A minibinder for leucine-rich repeat-containing protein 45

An exposed strand edge offers backbone groups for pairing, the helix beside it offers nonpolar side chains for burial, and the nearby loops present charges and polar groups. A binder must accommodate all three on one surface. The target here is a sequence from leucine-rich repeat-containing protein 45-like isoform X1 of Euteleostomi. All structures and binding outcomes are computed predictions, not measurements.

Target sequence: MEDFRRTYLRLCKESGVEPQESMVARLQGGGAQGSSLDLSGQSLSAETCSVLARAFQRDTVFTEVLLSDCMLSEEGAKVLLSGLSGNTTVKVLDLKGNNLRSTGAEVLGKLLALNKTLRR

Starting binder, 79 residues: MSLEEDEMIIRVDPDFLIDLILYLLREGFHLEARPGPEGKYEIVLSKSEDGRIILYFDPEEEEDFKRVVREVLEALEEQ

Predicted structure:
């Protein structure tokens, strides 16, 4: 299986997005291990959020996605959540500490209405 | 923690959670607030034949739980 760092770089190239250097370092440093993607504390640009959303729309192995304290923009959070609407693998999603606003609540609510069960 | 096949855990800030709950209630979900396992608190949102959404609050988050429940109920009374 291709490691996620290579996936991130490939999707950035396909999307015309400049890779975040700190993101590459995080992925080299164990940010993606097995079925866990832990980017907590890592600032994520809206463009990187778009790339991650595309990754989640393709069958990834991640069951756990930790994005606490990522300084998510309203648009970045909305794009990430929208990208998860068709995903069937993620079972844990942590978005605490991003000061998300009500706009993201509607997108998450639509995601939840499509899935049968969700726990906080 | 062991998850059932179609369960998902989502962690968000309490302010965001209030807006999410209100959205789900408008979509026809029913709300129940109760004590949960391991000293936790639960907000359960359920809809007829669909699955359930369970929002857990850790024991140390009791004040957040009370606040979320209170603000949701107050918002419903304004309608």
């Amino acid at each position: 299986m291709e490691d996620f760092r290579r996936t991130y770089l490939r999707l950035c190239k396909e999307s015309g997005v400049e890779p975040q250097e700190s993101m590459v370092a995080r992925l080299q440093g164990g940010g993606a291990q097995g079925s866990s993607l832990d980017l907590s504390g890592q600032s994520l640009s809206a463009e990187t959020c778009s790339v991650l959303a595309r990754a989640f729309q393709r069958d990834t192995v991640f069951t756990e996605v930790l994005l606490s304290d990522c300084m998510l923009s309203e648009e970045g959070a909305k794009v990430l959540l929208s990208g998860l609407s068709g995903n069937t693998t993620v079972k844990v999603l942590d978005l605490k500490g991003n000061n998300l606003r009500s706009t993201g609540a509607e997108v998450l609510g639509k995601l939840l209405a499509l899935n049968k069960t969700l726990r906080r | 923690m062991s998850l059932e096949e179609d369960e998902m855990i989502i962690r968000v800030d309490p302010d965001f959670l209030i807006d999410l709950i209100l959205y789900l209630l408008r979509e026809g979900f029913h709300l129940e607030a109760r004590p949960g396992p391991e000293g936790k608190y639960e907000i359960v949102l359920s809809k007829s034949e669909d699955g359930r959404i369970i929002l857990y609050f850790d024991p140390e988050e009791e004040e957040d739980f009370k606040r979320v429940v209170r603000e949701v109920l107050e918002a419903l009374e304004e309608q």

The binder pairs its first strand with the target's strand around Leu93 and lays its first helix against the target helix containing Leu108 and Leu112. Each variant carries two mutations and is compared with the baseline, the best design so far.

The binder bearing R11Q+L24W is predicted to perform like the baseline. In the first strand, Gln11 trades arginine's salt bridge to target Asp94 for a side-chain hydrogen bond to target Lys96, while Trp24 in the first helix hydrogen-bonds to the backbone of target Gly109. Binder Glu61 loses its salt bridge to Lys96, so gains and losses may cancel.

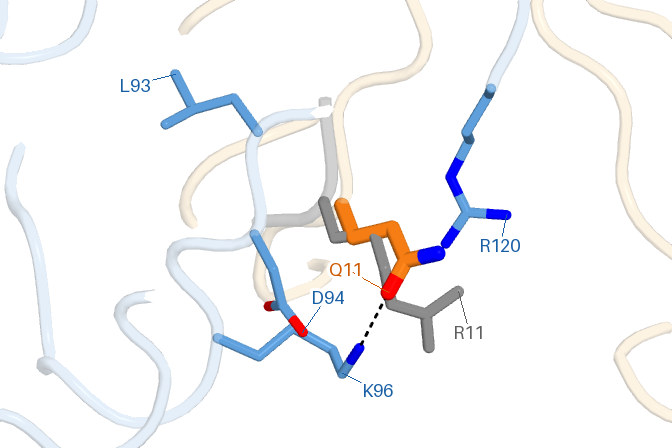
R11Q near target Asp94 and Lys96, with the old side chain gray, the new one orange and target residues blue. The close-ups each come from a single predicted structure, whose polar contacts are dashed; a bond that most other predictions lack is treated as absent in the text.

Predicted affinity after I9L+Y23E is about unchanged. Leu9 preserves the strand pairing and also reaches target Arg119 and Arg120. In the first helix, Glu23 retains tyrosine's contact with target Glu106 but gives up Gly109 and Lys110.

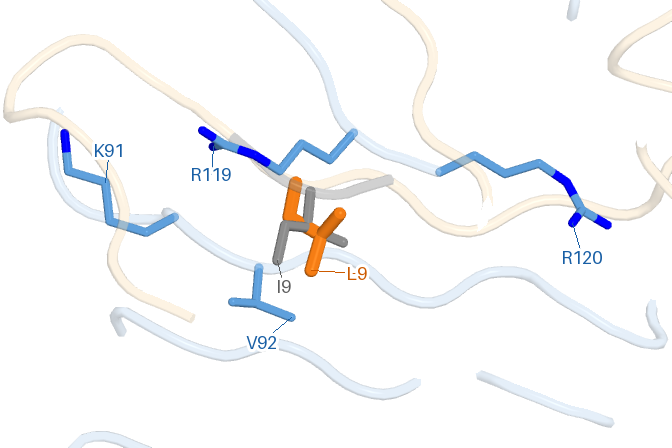
I9L beside target Val92, Arg119 and Arg120.

With V12R+R52Y, the binder is expected to bind far more loosely, and no reliable complex emerges. Val12, just past the first strand, had rested against target Leu95, whereas Arg52 had no consistent partner. A long, charged side chain at position 12 plausibly clashes with that nonpolar spot.

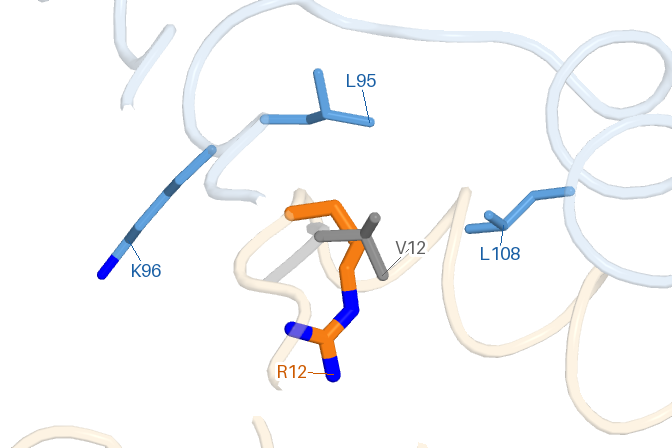
V12R with target Leu95, Lys96 and Leu108.

D50I+L73E reads as a large gain in predicted affinity, and both mutations enter the baseline. In the fourth strand, Asp50 only grazed target Lys116, but Ile50 settles against target Ala113. Position 73, in the second helix, stays off the interface. Binder Asp13 adds contacts with target Asn98 and Asn99, and binder Phe16 reaches target Leu81. Better seating may explain the gain, but neither mutation can be credited alone.

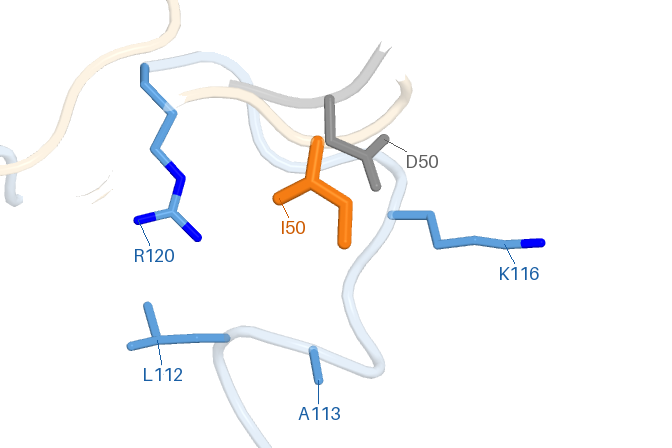
D50I near target Leu112, Ala113 and Lys116, with the old binder overlaid on the new pose.

By the model's reckoning, L3S+E27R is a far weaker binder than the baseline. Ser3, near the amino terminus, loses leucine's contact with target Lys91, and Arg27 in the first helix loses glutamate's contact with target Ala113. Binder Asp13 also sheds hydrogen bonds to the target's Asn98 and Leu100, suggesting that the disturbance spreads.

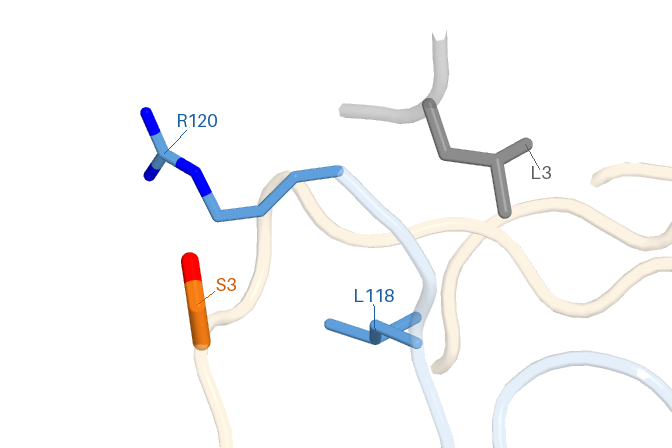
L3S with target Leu118 and Arg120, the old binder overlaid on the new pose.

The binder bearing E4S+D13S falls far below the baseline in the prediction. Glu4 had only brushed target Arg120, but the loop residue Asp13 had hydrogen-bonded to the target backbone from Gly97 to Leu100. Ser13 keeps none of these bonds, and the binder moves. A carboxylate is well suited to gathering backbone NH groups, which a short hydroxyl probably cannot span.

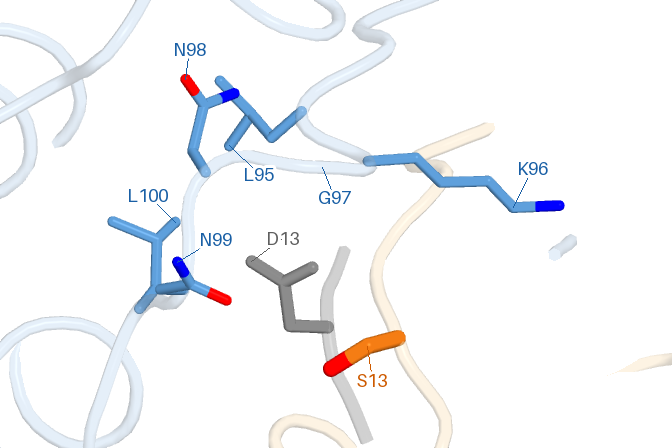
D13S at the target loop from Lys96 to Leu100.

Modelled affinity after R11E+D15E is sharply reduced. Glu11 maintains the strand pairing and exchanges the salt bridge to target Asp94 for one to target Lys96. In the first helix, the longer Glu15 loses aspartate's salt bridge to target Arg101. The binder repositions and Asp13 loses part of its hold, perhaps because an acid beside Asp94 is unfavorable.

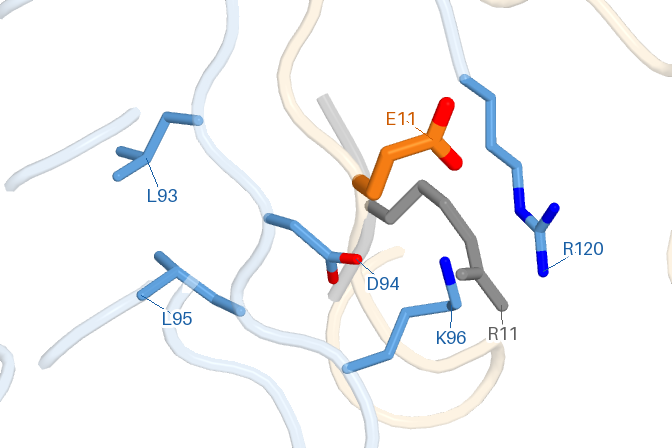
R11E near target Asp94 and Lys96.

With L24T+E61W, predicted binding is much looser. Thr24 no longer reaches target Leu112, and the loop residue Trp61 touches target Lys96 without glutamate's salt bridge. Lys96 now lies close to the like charge of binder Arg11, and binder Asp13 loses hydrogen bonds. Poorer charge balance is a possible cause.

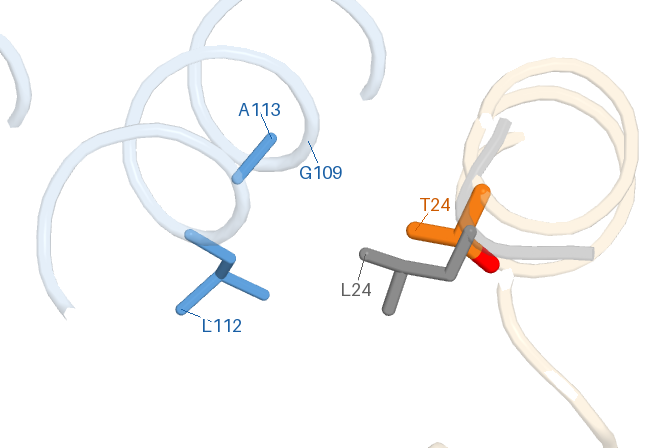
L24T facing target Gly109, Leu112 and Ala113.

M8L+D64A amounts to a large loss in computed affinity. In the first strand, Met8 touched both target Lys91 and Leu112, but the branched Leu8 reaches only Lys91. Ala64, in the second helix, removes a salt bridge to target Lys96. Either loss could be responsible.

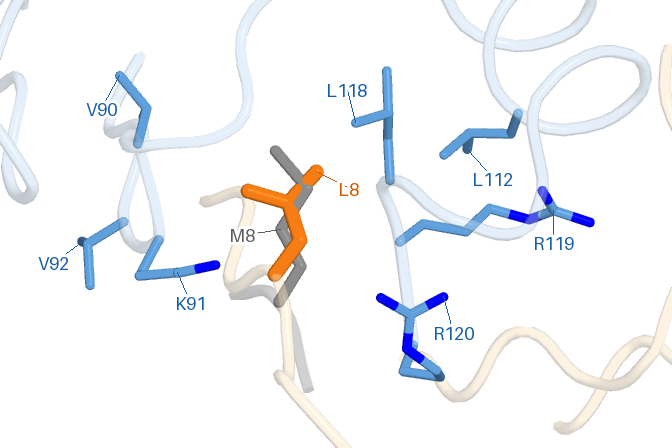
M8L near target Lys91 and Leu112.

By the model's reckoning, I9L+L55F is a stronger binder, and it becomes the baseline. Leu9 pairs with target Lys91 and Leu93 and touches Val92, just as isoleucine did. Position 55, in the fourth strand, stays clear of the target. The contacts do not explain the gain, though Phe55 might alter the binder's own packing.

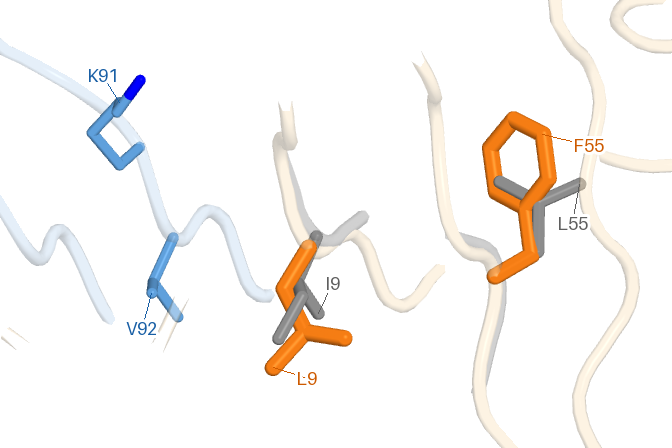
I9L and L55F, with target Lys91 and Val92.

The binder bearing S2E+E78A is predicted to match the baseline. These positions lie at opposite ends of the binder, and neither engages the target before or after mutation.

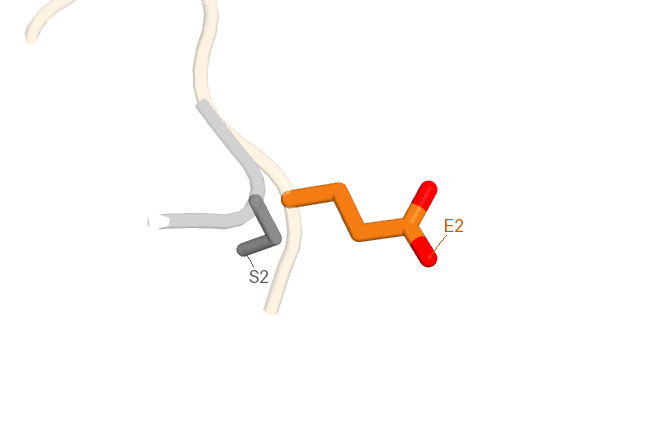
S2E, with no target residue close enough to draw.

Expected affinity after D13T+E27R drops steeply. Thr13 touches target Lys96 and Gly97 but, like serine, fails to reproduce aspartate's hydrogen bonds to the loop. Arg27 again leaves target Ala113. Both positions have now figured in two large losses, though neither has been changed alone.

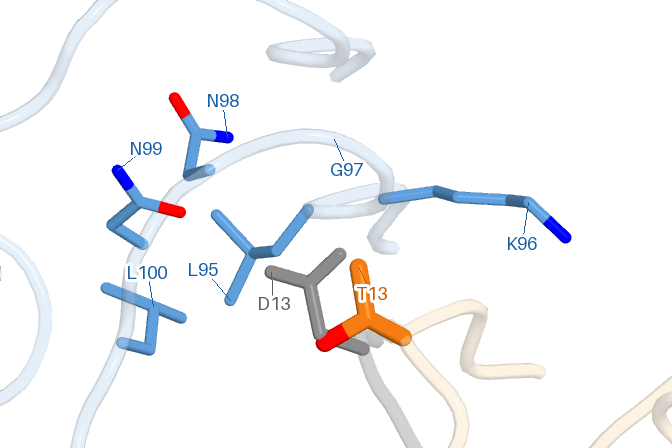
D13T at the target loop from Lys96 to Leu100.

With L3Y+L24A, the binder is modelled to bind about as before. Tyr3 keeps the contact with target Lys91 and adds Val92, while Ala24 loses target Leu112. That Leu112 contact appears dispensable, which casts suspicion on E61W in the earlier L24T+E61W variant.

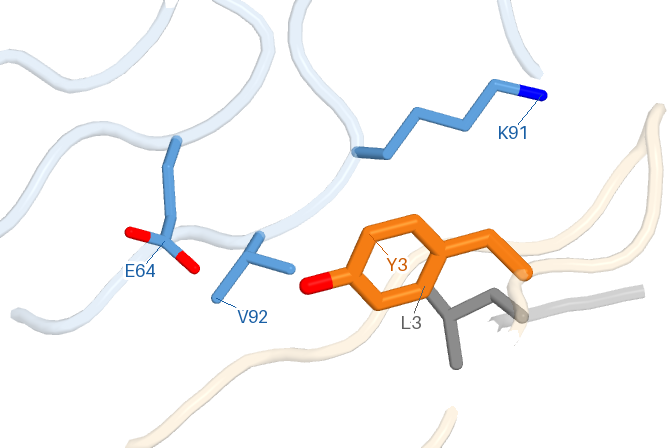
L3Y beside target Lys91 and Val92.

R11Q+I50E makes no real difference to predicted affinity. Gln11 again preserves the backbone pairing without the salt bridge to target Asp94. Glu50 gives up isoleucine's packing against target Ala113 and Leu118 and only skims residues 118 to 120. Nonpolar contact at position 50 is therefore unlikely to be the whole explanation for the D50I+L73E gain.

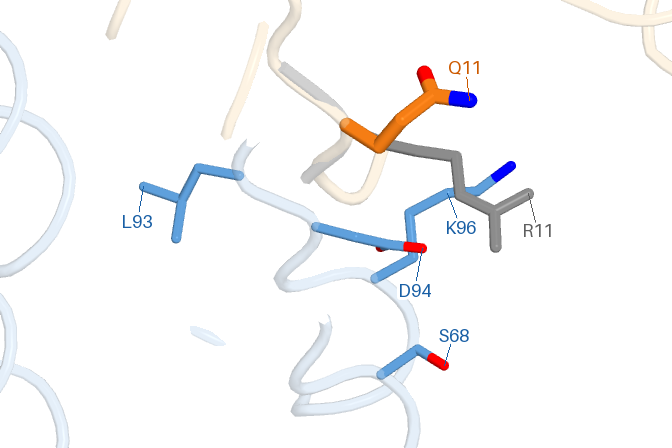
R11Q near target Leu93, Asp94 and Lys96.

By the model's reckoning, V12D+D13Y is far weaker than the baseline, with no dependable bound arrangement. Asp12 puts a charge where valine met target Leu95, and Tyr13 replaces the loop-binding carboxylate with a bulky ring. Either change could plausibly unseat the binder.

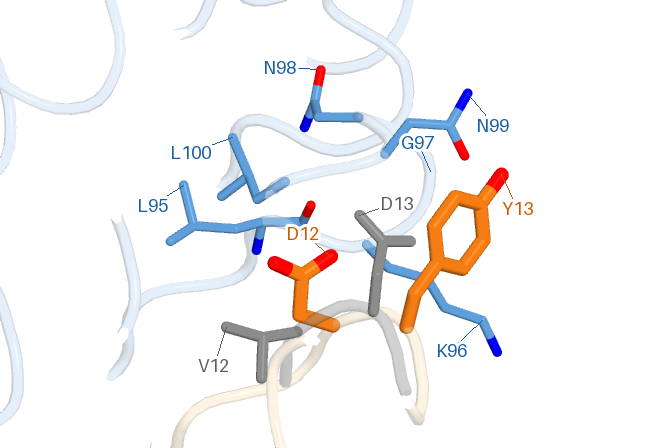
V12D and D13Y, with the target segment from Leu95 to Leu100.

The binder bearing F16Y+L24F performs like the baseline in the prediction. In the first helix, Tyr16 keeps phenylalanine's contacts with target Leu100, Gly104, Ala105 and Leu108 and adds a hydrogen bond to the Gly104 backbone. Phe24 touches target Gly109 as well as Leu112. Losses elsewhere, including binder Ile53's contact with Leu112, may offset these additions.

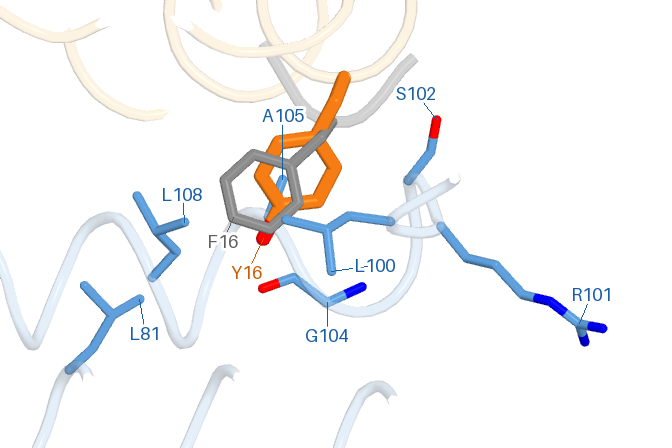
F16Y among target Leu100, Gly104, Ala105 and Leu108.

The best design overall carries I9L+D50I+L55F+L73E. Its interface is modelled with confidence, and it is predicted to bind far better than the starting binder.

Final binder: MSLEEDEMLIRVDPDFLIDLILYLLREGFHLEARPGPEGKYEIVLSKSEIGRIIFYFDPEEEEDFKRVVREVEEALEEQ

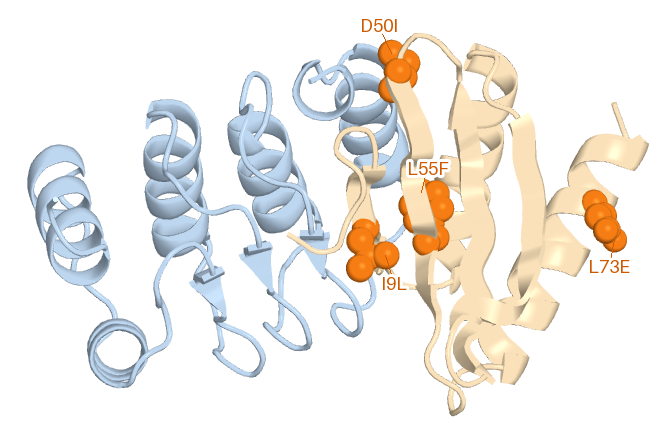
The final complex, with the target pale blue, the binder pale orange and side chains that differ from the start as orange spheres.

For this target, the predictions favor a binder strand that pairs through positions 9 and 11, followed by nonpolar Val12 against target Leu95 and Asp13 bonded to the target backbone from Gly97 to Leu100. They favor an aromatic ring at binder position 16, with Met8, Leu20 and Ile53 covering the target's nonpolar patch of Leu108, Leu112 and Leu118. The better designs also keep binder Glu61 and Asp64 near target Lys96, and Asp15 and Glu27 in the first helix.

Binder position 11 accepts arginine or glutamine, and positions 24 and 50 tolerate quite different side chains. With the caution that every mutation came paired, the predictions argue against a charge at binder position 12, any of the tested replacements for Asp13, glutamate at 11, arginine at 27, and removing the acids that face target Lys96.